Target, the ribonuclease P protein component from a Bdellovibrionales bacterium: MVSDSQKRLKSLRSRSDFLEISRTGSQIKPCGWLILAHRQNTLREIRCGWTIPRYVGGAVVRNRLRRWCREYFRTHSSLRRKSLDINIIFRRREKGFYKNVEREELYSCLDRAVGKLARKTK

Starting design, an 82-residue minibinder: DTIEIYFNNVGFADNNIDIKVVEIDKDGNEKVLKKVTIPKEDEADIEIDKSLLSGDIFHAKGTYTYKGKKETFDKVYDASEQ

The two are predicted to dock like this:
């Protein structure tokens, strides 16, 4: 049995997709270490990308955060039908900060961002 | 009281990005409110003092190179929405 929330999450495909969000999109800052950048698309579905720079940490930390973000948006059915391109941006923090971030902290921050986004879009 | 806009230069430019925040008057003249340089693979908040704004509309304009080619951007902001 398959639902929309279980379908593969679509990704931003190119540098130009990321640039268009930066160039023409809007930003939501739900906490001190994360930005949700977004732009309307024409696809009737979300596409997600992640900006997780090397200053965030090593590959293990960065891949863990990427996996948590993908899982969050894959299962968040209310957004799956919106026409949005989204880029989750991790900000610079002190060394070791992201190694200690728990999934629940990230998801709480994402919930705040998504809540603000839902109020701004249809 | 301030407006904060965010930029990063992660996978964006070959080198630094120089950004100027400006208001443009009816004659097309730019009043520079702030200048920021964002290093390669880094980020910054740009804070603009609201008292410096004459109206609601301002721009963040930048020039940079990517793979040896010059590129520019011009992002328009509405201060009442920030």
């Amino acid at each position: 049995m398959v639902s929309d929330s279980q379908k593969r999450l679509k990704s931003l495909r190119s540098r130009s997709d990321f640039l268009e969000i930066s160039r023409t999109g809007s930003q939501i800052k739900p906490c001190g270490w994360l930005i949700l950048a977004h732009r309307q698309n024409t696809l009737r579905e979300i596409r997600c990308g992640w900006t997780i720079p090397r200053y965030v940490g090593g590959a293990v930390v960065r891949n863990r955060l990427r996996r948590w973000c993908r899982e969050y948006f894959r299962t968040h059915s209310s957004l799956r039908r919106k026409s949005l391109d989204i880029n989750i941006i991790f900000r610079r923090r002190e060394k070791g900060f992201y190694k200690n971030v728990e999934r629940e902290e990230l998801y709480s921050c994402l919930d705040r961002a998504v809540g603000k986004l839902a109020r701004k879009t249809k | 009281d301030t407006i904060e806009i965010y930029f990063n230069n992660v996978g964006f430019a070959d080198n630094n990005i120089d950004i100027k925040v400006v208001e443009i008057d009816k004659d097309g003249n730019e009043k520079v409110l702030k200048k920021v340089t964002i290093p390669k693979e880094d980020e910054a908040d740009i804070e603009i003092d609201k008292s410096l704004l004459s109206g609601d509309i301002f721009h963040a304009k930048g020039t940079y190179t990517y793979k040896g080619k010059k590129e520019t951007f011009d992002k328009v902001y509405d201060a009442s929405e920030q």

The site spans the target's helices (Arg15, Leu19, Ser22, Arg23, Tyr55), strands (Gln27, Ile35, Thr51, Ile89) and loops (Gly25, Lys29, Pro53, Arg91, Arg92), mixing positive charges with nonpolar surface. All structures and binding changes here are computed, and none has been checked by experiment. Each round makes a substitution in the parent, the best design so far.

## Round 1: Ile24Val

The binder's Ile24, on strand 2, has no lasting contact with the target. With valine there, the design is expected to be a stronger binder and becomes the parent. Val24 makes no steady contact either, so the interface doesn't explain the gain.

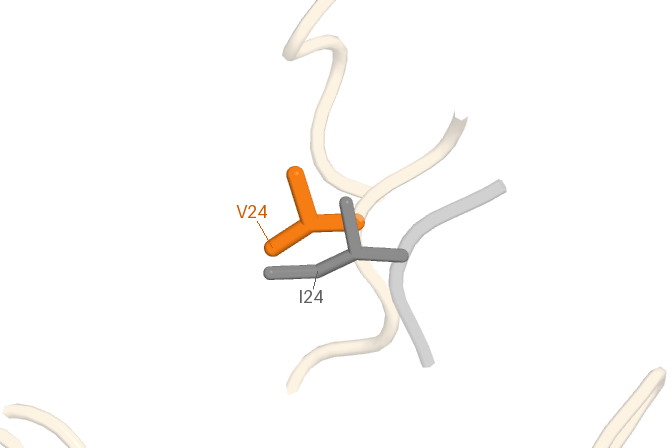
Ile24Val, with no target residue near enough to draw; close-ups show the old side chain in gray, the new in orange and target residues in blue. Throughout, dashed lines are the polar contacts of just the one model drawn; the text counts only contacts that most of the models share.

## Round 2: Tyr6Phe

Tyr6, on binder strand 1, lies against the target's Gln27, Ile35, Ile89 and Arg91. Removing its hydroxyl leaves predicted binding about level, and the parent stays. Phenylalanine covers the same residues, suggesting that the ring does the work.

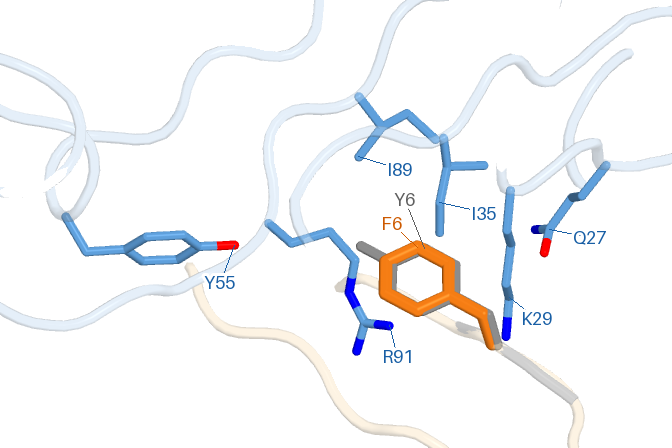
Tyr6Phe with target Gln27, Ile35, Ile89 and Arg91.

## Round 3: Asn8Leu

Further along strand 1, Asn8 only grazes the target's Thr51 and Ile89. The leucine variant is expected to be a stronger binder, so it takes over as parent. Leu8 settles against both residues, though binder Glu43 stops packing against target Arg92. A hydrocarbon side chain probably suits this nonpolar patch better than an amide, which is costly to strip of water.

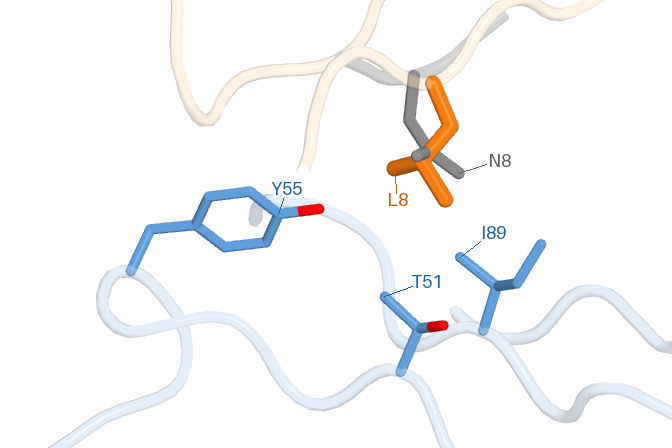
Asn8Leu beside target Thr51, Tyr55 and Ile89.

## Round 4: Glu43Met

Glu43, on binder strand 4, rests against the target's Tyr55 and Arg91, forms a salt bridge with Arg91, and hydrogen-bonds to Tyr55 and the Arg92 backbone. Methionine is expected to bind about equally well and is not adopted.

Met43 gives up the polar bonds and packs against target Ile35 and Arg91, while binder Phe12 picks up target Phe18 and Ser22. New packing may offset the lost bonds.

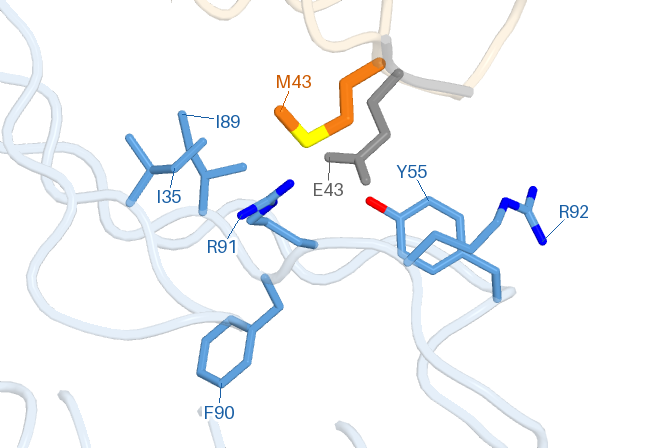
Glu43Met among target Ile35, Tyr55, Arg91 and Arg92.

## Round 5: Glu43Asp

This substitution shortens the binder glutamate that reaches target Tyr55, Arg91 and Arg92. A weaker binder is expected, and Glu43 stays. Aspartate retains the Tyr55 and Arg92 hydrogen bonds but loses Arg91 altogether. The same charge on a shorter arm apparently can't reach it.

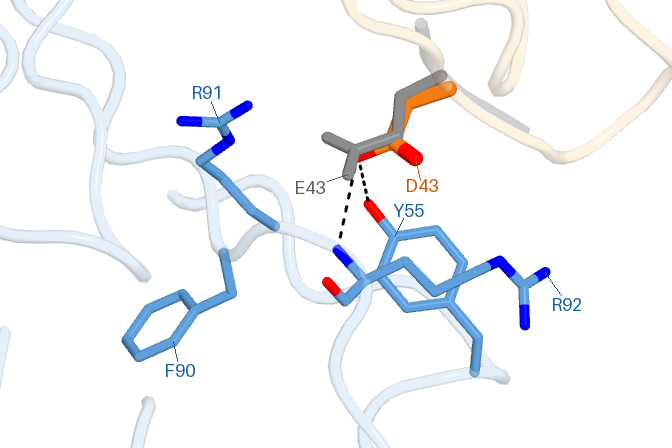
Glu43Asp with target Tyr55, Arg91 and Arg92.

## Round 6: Phe12Tyr

Phe12 sits in a binder loop, touching target Leu19 and hydrogen-bonding through the backbone to Arg15. Tyrosine makes no appreciable difference to predicted binding, so the parent stands. It preserves those contacts, adds a hydrogen bond to the target's Phe18 backbone and meets Ser22. The new bond may merely repay the cost of taking the hydroxyl out of water.

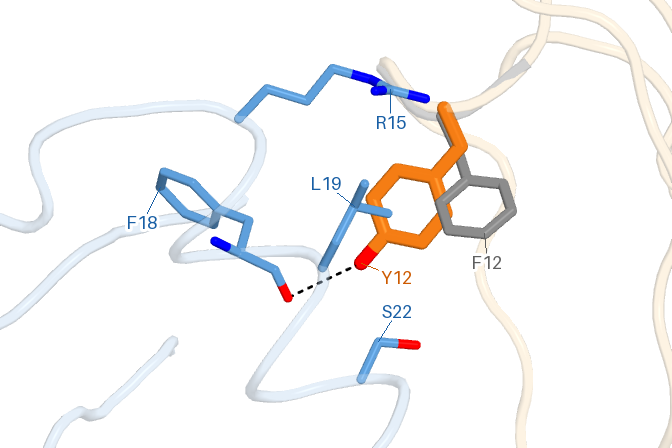
Phe12Tyr near target Arg15, Phe18, Leu19 and Ser22.

## Round 7: Leu8Pro

Proline replaces the binder leucine nestled against target Thr51 and Ile89. The result is expected to be a much weaker binder and is dropped. Pro8 only brushes Ile89, and binder Glu71 loses its salt bridge to target Arg15. Besides covering less surface, proline lacks a backbone NH and probably distorts strand 1.

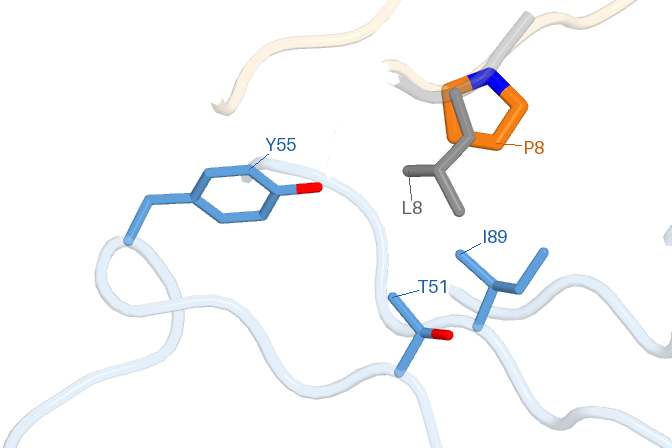
Leu8Pro with target Thr51, Tyr55 and Ile89.

## Round 8: Glu43Phe

An aromatic ring goes in for binder Glu43, the partner of target Tyr55, Arg91 and Arg92. This design is expected to be a weaker binder, leaving the parent in place. Phe43 packs against target Ile35, Ile89 and Arg91 without the polar bonds, and binder Tyr6 loses Arg91. The rigid ring may crowd Tyr6 where flexible methionine can adjust.

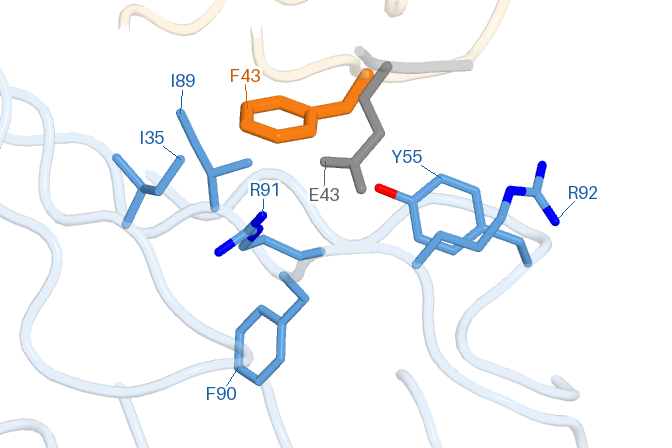
Glu43Phe among target Ile35, Tyr55, Ile89 and Arg91.

## Round 9: Tyr6Asp

Aspartate takes the place of the binder ring covering target Gln27, Ile35, Ile89 and Arg91. Predicted binding falls sharply, and Tyr6 is retained. The complex can't be modelled with confidence, so there are no new contacts to read. Since phenylalanine is tolerated, the likely trouble is losing the ring and putting a charge against the isoleucines.

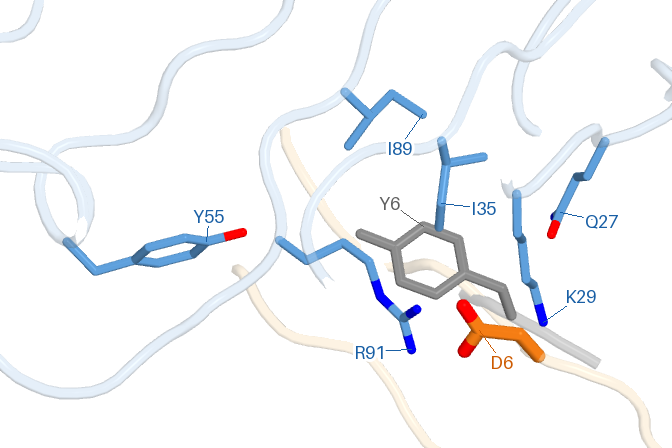
Tyr6Asp with target Gln27, Ile35, Ile89 and Arg91.

## Round 10: Lys75Glu

On binder strand 6, Lys75 hydrogen-bonds to the backbone of target Ser22 and Gly25 and leans on Arg23. Reversing its charge is expected to give a far weaker binder, so lysine stays. Glu75 keeps only the Arg23 packing. Lysine can donate hydrogen bonds to backbone carbonyls and a carboxylate cannot, which probably outweighs any attraction to this basic site.

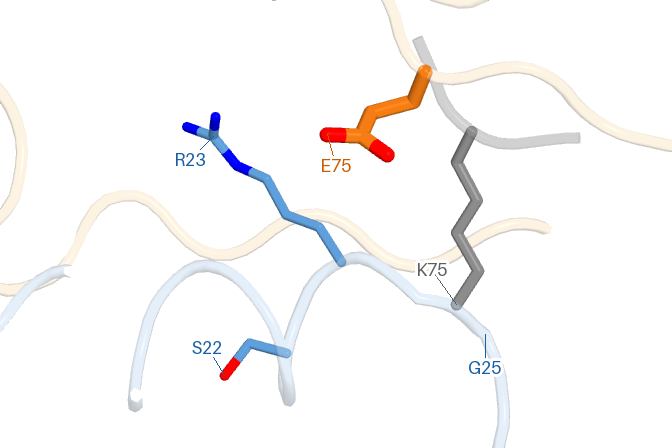
Lys75Glu beside target Ser22, Arg23 and Gly25.

## Round 11: Tyr66Asp

Tyr66, on binder strand 5, packs against target Arg15. With aspartate, the design is expected to be a much weaker binder and is set aside. Asp66 does form a salt bridge with Arg15, but binder Glu71 loses its own, and binder Val10 leaves target Thr51. The new acid seems to displace an existing partner while sacrificing a ring that supports the arginine.

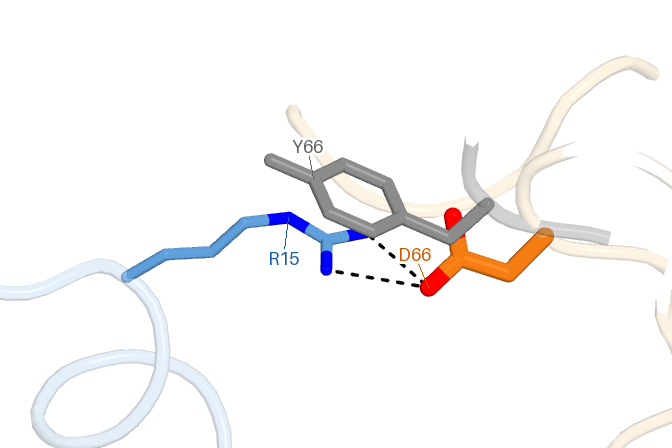
Tyr66Asp next to target Arg15.

## Round 12: Glu71Met

Glu71, on binder strand 6, forms a salt bridge with that same Arg15. The expectation for methionine is a far weaker binder, and the parent is unchanged. Met71 finds no steady partner. The backbone hydrogen bond from binder Gly11 to Arg15 also goes, as does binder Phe73's packing against target Arg23. The salt bridge may hold this whole region in position.

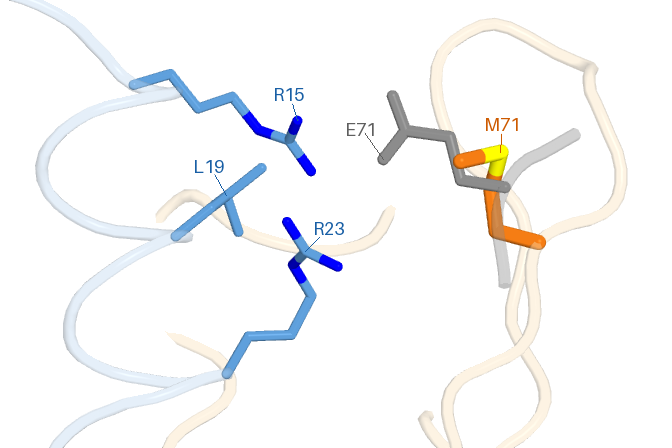
Glu71Met with target Arg15, Leu19 and Arg23.

## Round 13: Glu43Ala

Here binder Glu43, with its links to target Tyr55, Arg91 and Arg92, is trimmed to a methyl group. The variant is expected to be a much weaker binder and is discarded. Ala43 touches only Tyr55, and binder Glu4 and Asp45 lose their salt bridges to target Lys29, with Glu4 pairing with Arg91 instead. Taken together, the variants at 43 suggest a need for a long, flexible side chain that reaches Arg91.

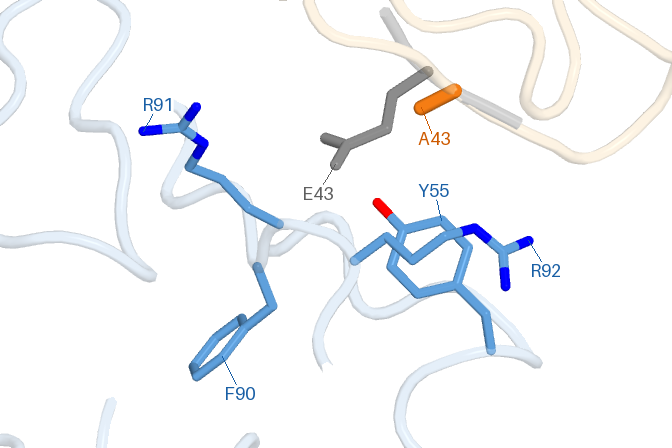
Glu43Ala near target Tyr55, Arg91 and Arg92.

## Round 14: Phe12Met

Methionine replaces binder Phe12, which contacts target Leu19 and makes a backbone hydrogen bond to Arg15. A stronger binder is expected, and this becomes the parent. Met12 has the same contacts, so they don't account for the improvement. A flexible chain may simply fit against Leu19 better than either aromatic ring.

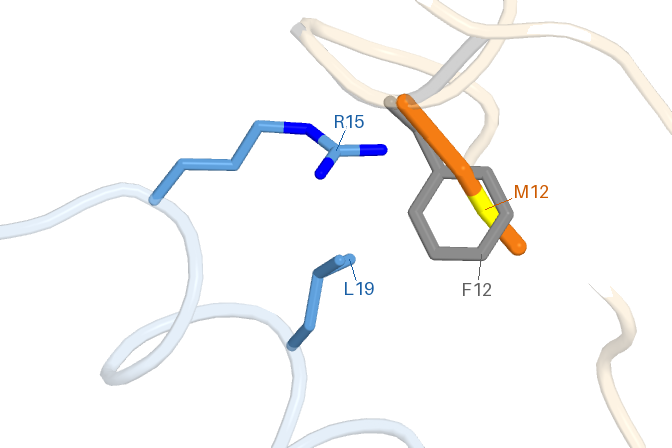
Phe12Met with target Arg15 and Leu19.

## Round 15: Tyr64Trp

Tyr64, on binder strand 5, skims target Arg15, Leu19 and Arg23. Enlarging it to tryptophan is expected to make a weaker binder, so tyrosine remains. Trp64 only grazes Arg15, and binder Phe73 loses contact with target Ser22. The larger ring may disturb its neighbors without adding useful packing.

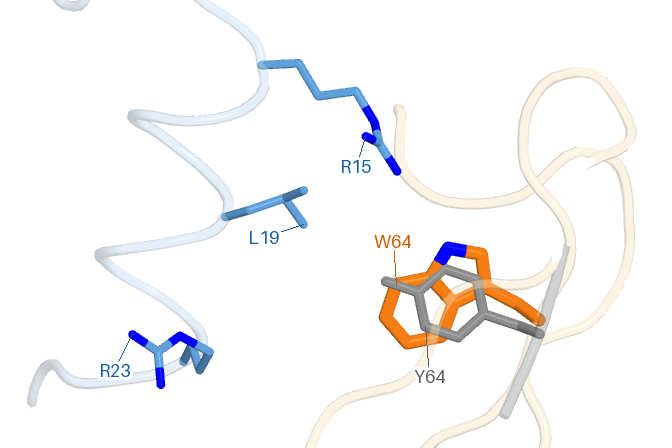
Tyr64Trp beside target Arg15, Leu19 and Arg23.

## Round 16: Tyr6Phe

This substitution returns in a parent now carrying Leu8 and Met12, where Tyr6 still covers target Gln27, Ile35, Ile89 and Arg91. Predicted binding again holds roughly steady, and Tyr6 stays. Phe6 reproduces the packing, so the hydroxyl looks dispensable in both backgrounds.

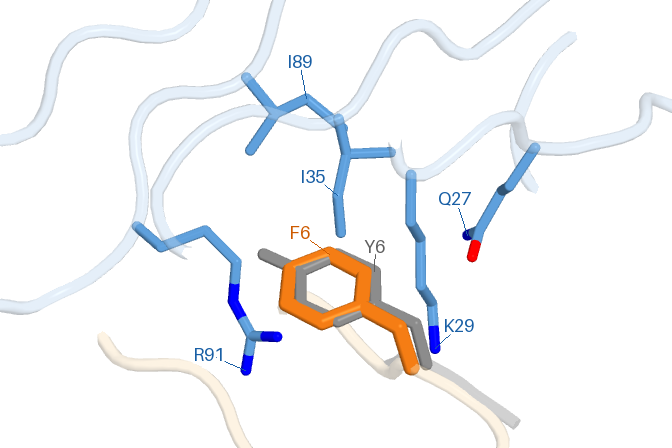
Tyr6Phe among target Gln27, Ile35, Ile89 and Arg91.

## What the target wants

The best design, Asn8Leu/Phe12Met/Ile24Val, has a confidently modelled interface and is expected to be a much stronger binder than the start.

Its sequence: DTIEIYFLNVGMADNNIDIKVVEVDKDGNEKVLKKVTIPKEDEADIEIDKSLLSGDIFHAKGTYTYKGKKETFDKVYDASEQ

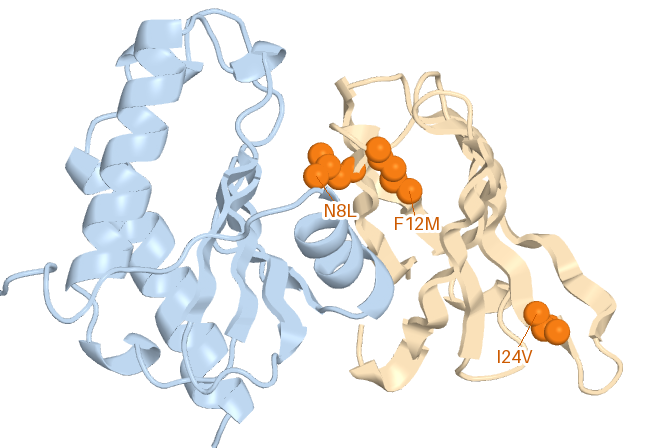
The final complex, with the target pale blue, the binder pale orange and the side chains changed from the start as orange spheres.

The predictions favor a nonpolar face on binder strand 1: an aromatic ring at 6 over target Ile35 and Ile89, and leucine at 8 against Thr51 and Ile89. Methionine is preferred at binder position 12, beside target Leu19. Valine at 24 is also favored, for no evident reason.

Around that face, they favor well-placed partners for the target's polar groups: Tyr66 and Glu71 for Arg15, Lys75 for the Ser22 and Gly25 backbone, and glutamate or methionine at 43 for Arg91. Binder Glu4, Asp42 and Asp45 also form modelled salt bridges, and Val10 and Phe73 add packing, but none of these is varied here.

The predictions argue against proline at 8, short or bulky aromatic side chains at 43, tryptophan at 64 and losing the charge at 71. Above all, avoid adding acids just because the site is basic: at 6, 66 and 75, each brings a large drop in predicted binding.